Engineer: The target is a Chryseobacterium protein containing an RNA polymerase sigma-70 region 2 domain, and the binder is a nanobody.

The target sequence, possibly just one domain, is: MTKDVLQKYTDYELCSLIQQKNKSGFDLLYDQYCCLLYGLALKSVRSPEAAVEIVTITFENAWKTIHLYNHRKMKLSVWLVIVFINSTKKYLSSKNIAYTYNPKNFPSFIFDVVQDKAS

The starting nanobody is: QVQLVESGGGLVQAGGSLRLSCAASGSNFYVYRSGWYRQAPGKERELVAAILGKSLISYADSVKGRFTISRDNAKNTVYLQMNSLKPEDTAVYYCNFRVLVLNGDTAEPEQYWGKGTPVTVSS

Computed backbone of the complex, before any changes:
Amino acid sequence: MTKDVLQKYTDYELCSLIQQKNKSGFDLLYDQYCCLLYGLALKSVRSPEAAVEIVTITFENAWKTIHLYNHRKMKLSVWLVIVFINSTKKYLSSKNIAYTYNPKNFPSFIFDVVQDKAS
Amino acid sequence: QVQLVESGGGLVQAGGSLRLSCAASGSNFYVYRSGWYRQAPGKERELVAAILGKSLISYADSVKGRFTISRDNAKNTVYLQMNSLKPEDTAVYYCNFRVLVLNGDTAEPEQYWGKGTPVTVSS
């Protein structure tokens, strides 16, 4: 069993690898940005399990749509946050979780989930 | 810490089938990618099949239609069903897990490789 530490790439380098349909590109994207997206998700749902699920869905959606990403129009991190926002909306709706969407609060409290706990 | 336990493999005639399995154990981790790579003598390690996230599945072109990857999330176990085996499938097969390890308010990605499972397909 071995543990590897992956090299960090610039947005341009990573975009280039991904657009060449390099299958390692998903891993690099996840490795480089998972901490950012986990932090955003955790602030919204305040559940590590739910936050990991949102991060997972976000990267799946990012991979499916990465061919539409244009590095000349926006930074990859900004694009990923857009994918995260859309993925979070779909996740919360699919779970019938009420929320308020507050884009003006970026990077904090983008989603205010109703903290209604079942008793 | 994540520990991997591999099983399966061995010698089989062309046209036969094998099933590989690999189980990940440990605490405070979530699997976000799991799969199988293989390396034949004198060749580079290549991806065979992987499951990304919940349900995205990717196969190498050379194994499509013959190999099937599946997963048991409750056991953190990934399986590779290899049917219609060919001599060119002879290689050492390595399971690979990419996991998210939680550390309080943060998370860190980690990767783990199995020790390798030899598969020999005789003509």

Where is the site?

Analyst: It is a mostly helical surface plus the target's N-terminal loop. It offers acidic D27, D31 and E60, along with nonpolar surface around F26, C34, Y38 and V52. Numbering is sequential along each chain, with no antibody scheme. Every structure and outcome we discuss is computed, and none is measured.

Engineer: Does the nanobody bind better with G53D, L102I, G104Y and Y112F?

Analyst: No, it is predicted to bind far worse. In the starting design, L102 in CDR3 rests against target Y38 and V52, Y112 meets target M1, and both glycines graze the surface. The mutant has no reliable pose, so its contacts are unknown. Replacing the glycines may crowd the interface, but no single mutation can be blamed. The start remains the incumbent, our best design so far.

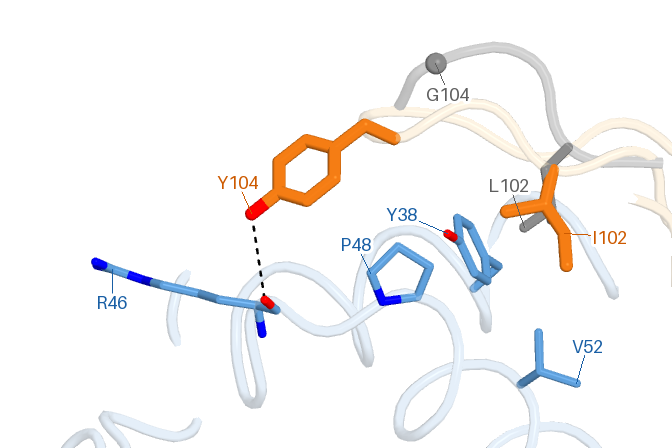
L102I and G104Y are shown near target Y38, R46, P48 and V52, with old side chains gray, new ones orange and target residues blue. Here and below, any dashes link polar atoms that lie close in one sampled model; some don't hold up in repeat predictions, and the text doesn't count them.

Engineer: Would K54S, S58N, D105R and T106P tighten or loosen the grip?

Analyst: Tighten it, the predictions say. In CDR2, K54's salt bridge to target E53 gives way to a hydrogen bond from S54 to target E60, and N58 settles against target K23, which serine only brushed. In CDR3, R105 has no steady contact and P106 just reaches target C35, where their predecessors grazed target Y38. Binder Y32 also gains packing against target D31 and C34, and binder L52 against target Y30, though binder R98 loses its packing on target D27. The loops may simply seat better, but the credit belongs to the set. All four mutations carry forward.

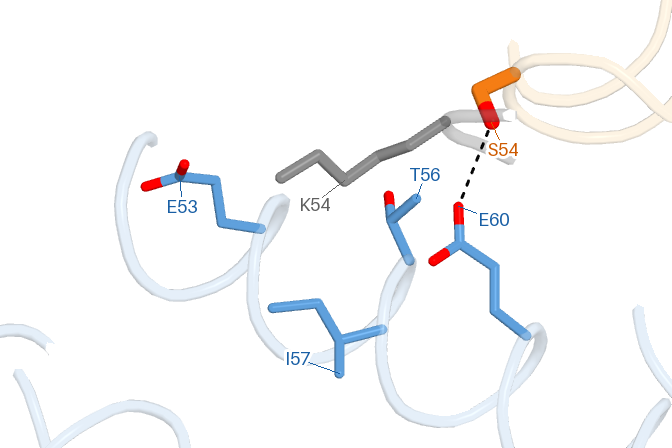
K54S is shown with target E53, T56, I57 and E60.

Engineer: What consequence does adding S55D have?

Analyst: Predicted binding becomes stronger. Neither the incumbent's serine nor the new aspartate holds a steady target contact from this CDR2 position. The only new contact brings binder R105 near target K43, a pairing of like charges, so the contacts don't explain the gain. S55D joins the incumbent.

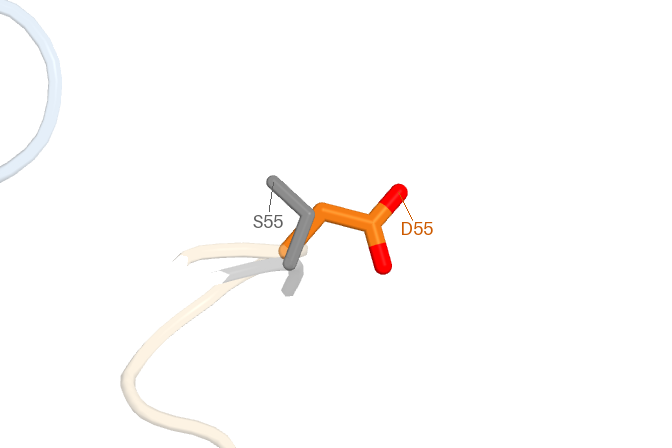
S55D is shown with no target residue close enough to draw.

Engineer: How does binding shift, if at all, with S54K, N58T, R105D and P106T?

Analyst: It shifts sharply downward in the model. Three of these restore starting residues. Position 54 loses its hydrogen bond to target E60, T58 only skims target K23, and T106 gives up proline's packing against target C35 and Y38. D105 removes the like-charge pairing and meets target L42, which apparently cannot compensate. The incumbent stays.

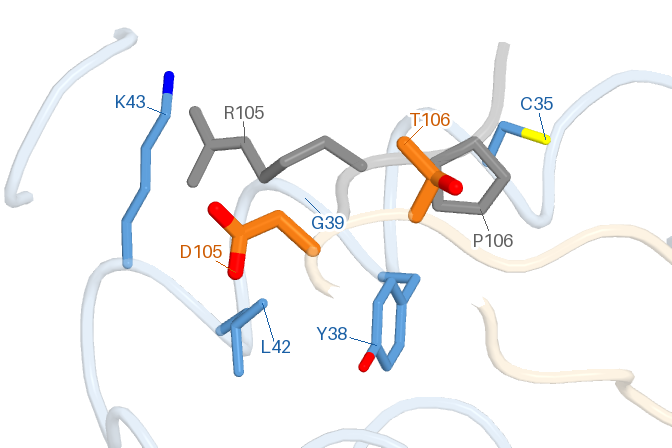
R105D and P106T are shown with target C35, Y38, G39, L42 and K43.

Engineer: Is binding better with Y30F, L52H, G53A and L100G?

Analyst: No, it is computed to be much worse. In CDR1, F30 lies against target C34, Y38 and V52 but lacks tyrosine's hydrogen bond to target T56. H52 gains a hydrogen bond to target D27 while losing contact with target Y30, which A53 only grazes. G100 has no side chain to replace leucine against target C35 and Y38, and binder S54 loses its bond to target E60. The losses plausibly outweigh the gains, though their shares can't be separated.

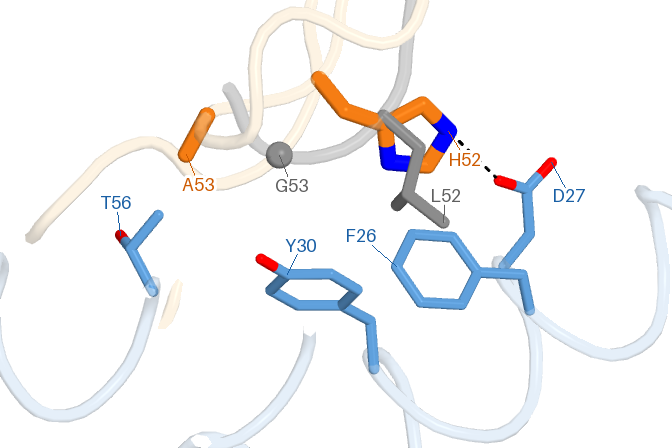
L52H and G53A are shown with target F26, D27, Y30 and T56.

Engineer: Would L102E tighten or loosen the hold on the target?

Analyst: Loosen it greatly, by prediction. The incumbent's L102 nestles against target Y38, P48 and V52, with a backbone hydrogen bond to that tyrosine. With glutamate, no dependable pose emerges. A likely reason is that a carboxylate pays heavily to leave water for such a nonpolar patch.

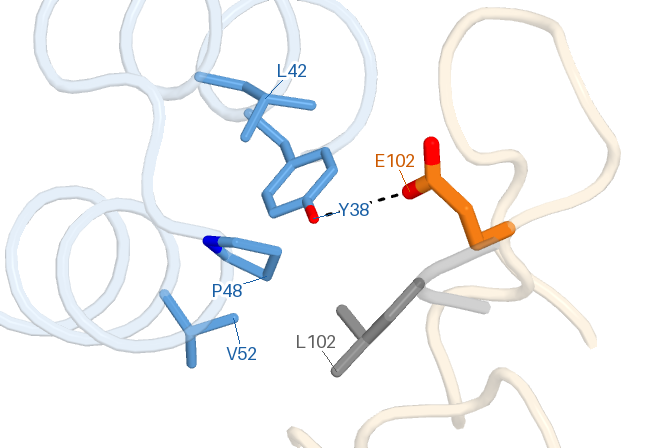
L102E is shown with target Y38, L42, P48 and V52.

Engineer: What does Y32F do to binding?

Analyst: Modelled binding becomes far weaker. Y32 in CDR1 lies against target Y30 and C34 and hydrogen-bonds to target D31. Phenylalanine keeps the ring and drops only the hydroxyl, yet the mutant can't be placed with confidence. That suggests the hydrogen bond helps anchor the loop.

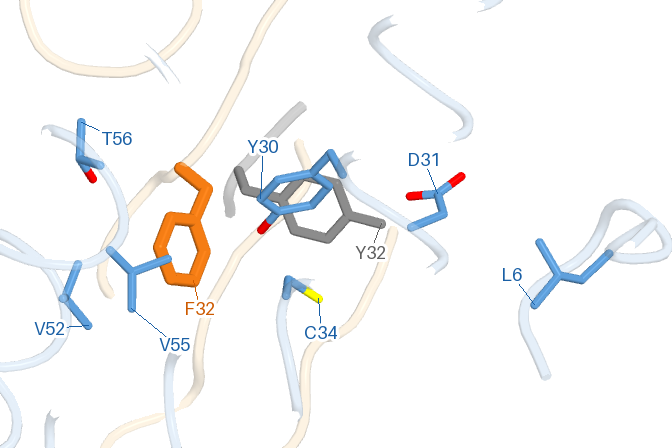
Y32F is shown with nearby target residues including Y30, D31 and C34.

Engineer: Can you tell me whether binding shifts with R98V?

Analyst: It is predicted to shift far downward. R98 in CDR3 forms a salt bridge with target D31 and leans on target L6. Valine has neither the charge nor the reach, which probably explains why no convincing pose appears. Together with Y32F, this points to target D31 as a key partner.

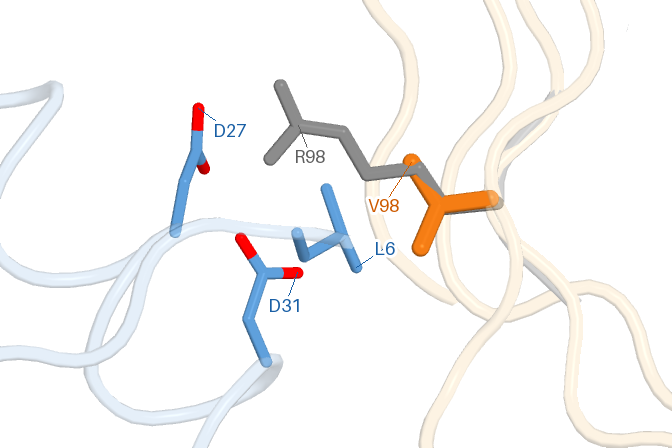
R98V is laid onto the earlier design's pose, beside target L6, D27 and D31.

Engineer: Does the nanobody do better with R33M, L52I, G53T and S54N?

Analyst: No, expected binding is far worse, and the mutant's placement is uncertain. In the incumbent, R33 forms a salt bridge with target D27, L52 covers target F26, D27 and Y30, G53 grazes that tyrosine, and S54 bonds to target E60. Methionine cannot keep the salt bridge, and beta-branched residues may fit CDR2 poorly, but these effects aren't isolated.

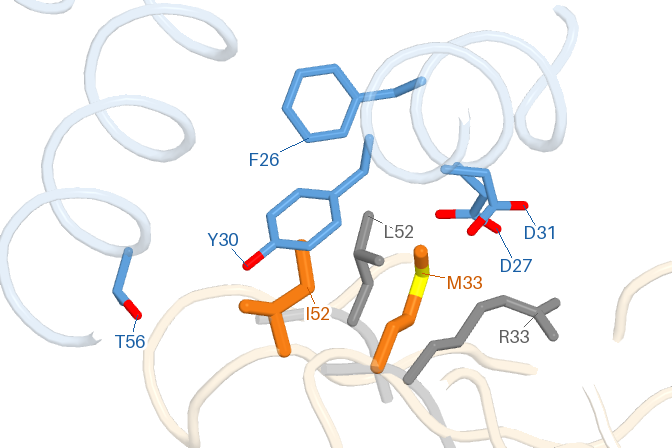
L52I and R33M are shown with target F26, D27, Y30, D31 and T56.

Engineer: Would E110R make the grip tighter or looser?

Analyst: Much looser, as modelled. E110 in CDR3 makes a salt bridge with K3 in the target's N-terminal loop, whereas arginine finds no lasting partner. Binder R98 also loses contact with target L6, and binder R105 with target K43. Reversing the charge presumably turns attraction to that loop into repulsion.

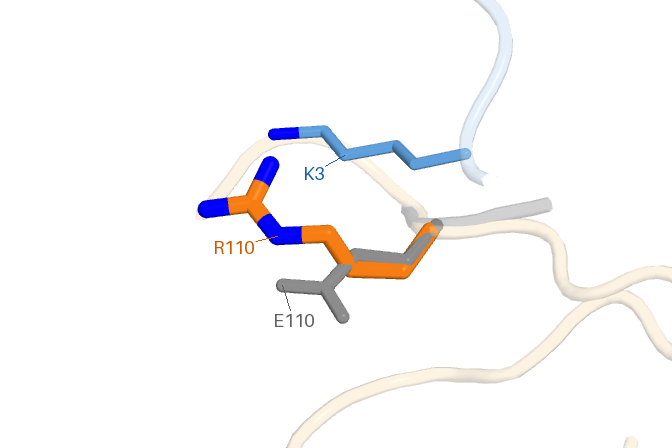
E110R is shown with target K3.

Engineer: What follows from R98S, L102I, P106V and E108D?

Analyst: Computed binding becomes much weaker, with no trustworthy pose. Serine cannot supply R98's salt bridge to target D31, and the mutations at 102 and 106 reshape side chains that sit against target Y38. Binder E108 only skims target V5, K8 and C35. Given R98V, losing the arginine could be enough, but the others may contribute.

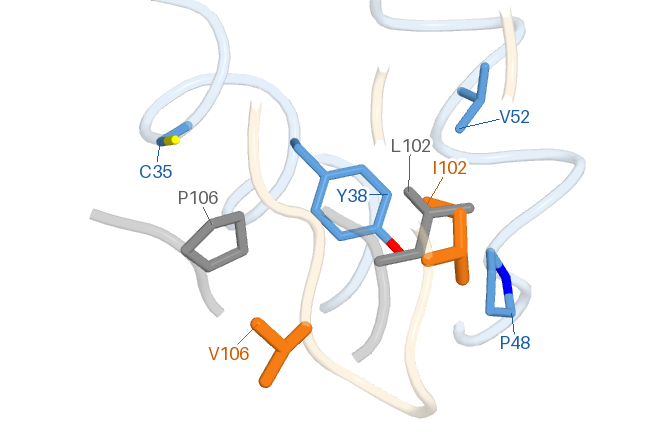
L102I and P106V are shown with target C35, Y38, P48 and V52.

Engineer: Which way, if any, does binding move with Y30R, Y32R, G104S and P106S?

Analyst: Steeply downward, in the prediction, and the pose is unresolved. The mutant gives up the binder's Y30, which engages target V52 and T56, and its Y32, which bonds to target D31. It also replaces the lightly touching G104 and the proline against target C35 and Y38. Arginines might seem suited to the acidic residues nearby, but they probably can't reproduce the fit of the rings. The serines may share the blame.

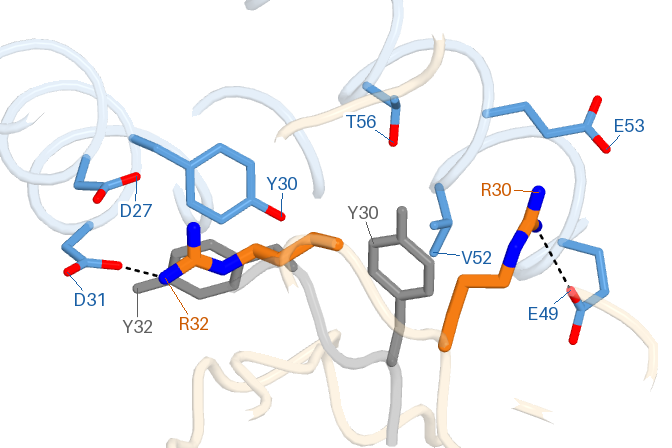
Y32R and Y30R are shown with target residues including D27, Y30, D31, V52 and T56.

Engineer: Does V101L make it bind better?

Analyst: No, predicted binding is about the same. Either side chain at this CDR3 position only brushes target Y38, so the extra carbon seems to add little. Binder R105 loses contact with target K43, and binder P106 with target C35, without evident net cost. The incumbent keeps valine.

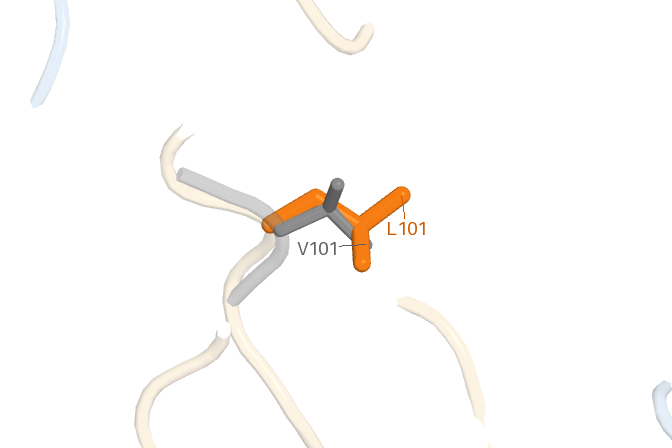
V101L is shown with no target residue near enough to draw.

Engineer: Would P106I tighten or loosen the grip?

Analyst: It is expected to loosen it considerably. Proline fits against target C35 and Y38, while isoleucine merely grazes that tyrosine, and the pose shifts. Binder Y30 loses its bond to target T56, and binder Y32 its packing on target C34, despite new CDR2 contacts with target E60. Proline restricts the backbone, so it may hold CDR3 in a shape that hydrophobic bulk alone can't maintain.

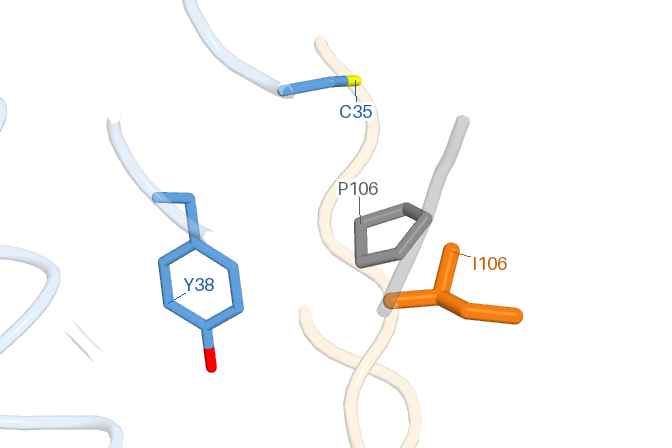
P106I is shown with target C35 and Y38.

Engineer: What consequence do Y30A, Y32V, L102Y and P109R have?

Analyst: Binding becomes far weaker in the model, which settles on no clear pose. Both CDR1 tyrosines lose their rings and hydroxyls, and a larger ring replaces L102 at the patch around target Y38. P109, which sits among target L6, D31, C34 and C35, becomes long and charged. Any of these could disrupt the fit.

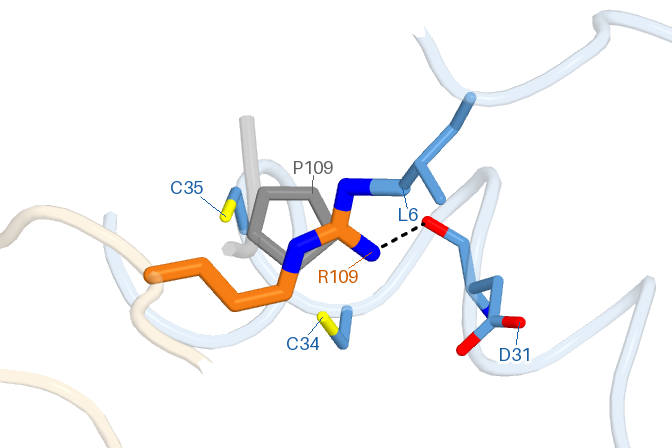
P109R is shown with target L6, D31, C34 and C35.

Engineer: How does binding shift, if at all, with L52K?

Analyst: Far downward, by prediction. L52 in CDR2 lies across target F26, D27 and Y30, and the lysine mutant has no credible pose. Lysine could in principle pair with the aspartate, but the neighboring aromatic rings seem to need leucine's compact, nonpolar shape.

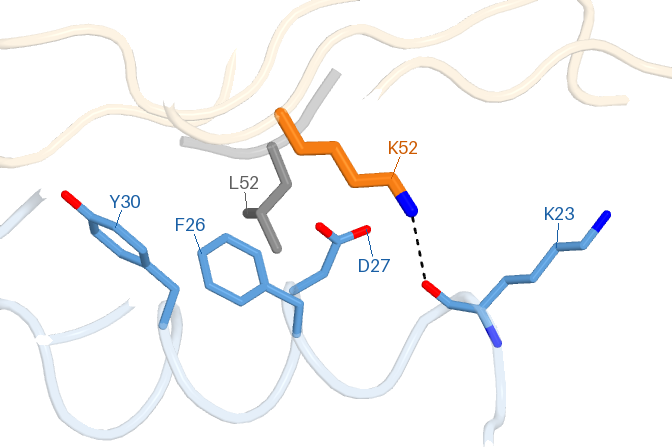
L52K is shown with target K23, F26, D27 and Y30.

Engineer: Which design is best overall?

Analyst: The one carrying K54S, S55D, S58N, D105R and T106P. It is predicted to bind far better than the start, with moderate confidence in its modelled interface.

Its sequence is: QVQLVESGGGLVQAGGSLRLSCAASGSNFYVYRSGWYRQAPGKERELVAAILGSDLINYADSVKGRFTISRDNAKNTVYLQMNSLKPEDTAVYYCNFRVLVLNGRPAEPEQYWGKGTPVTVSS

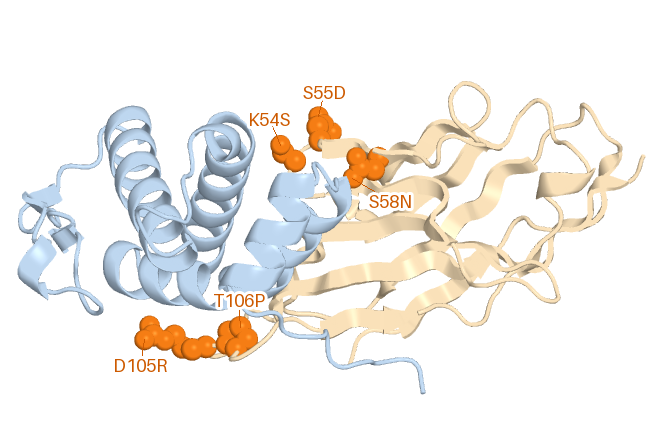
The whole final complex is shown with the target pale blue, the binder pale orange and side chains that differ from the start as orange spheres.

Engineer: What does this target want from a binder?

Analyst: The predictions favor matched polar partners alongside close nonpolar packing. Single mutations support a tyrosine at binder 32 and an arginine at 98 for target D31, and an acidic residue at 110 for target K3. They also support leucine at 52 for target F26 and Y30, leucine at 102 for target Y38, P48 and V52, and proline at 106. Aspartate is favored over serine at 55, for no evident contact reason.

The evidence for other binder positions comes only from grouped mutations. It suggests keeping R33 for target D27, Y30 and S54 for hydrogen bonds to target T56 and E60, N58 against target K23, and L100 and P109 around target C35.

The predictions argue against putting charges on the nonpolar patches, removing or reversing the charges that face target D31 and K3, dropping the hydroxyl of binder Y32, or trading the proline at 106 for bulk.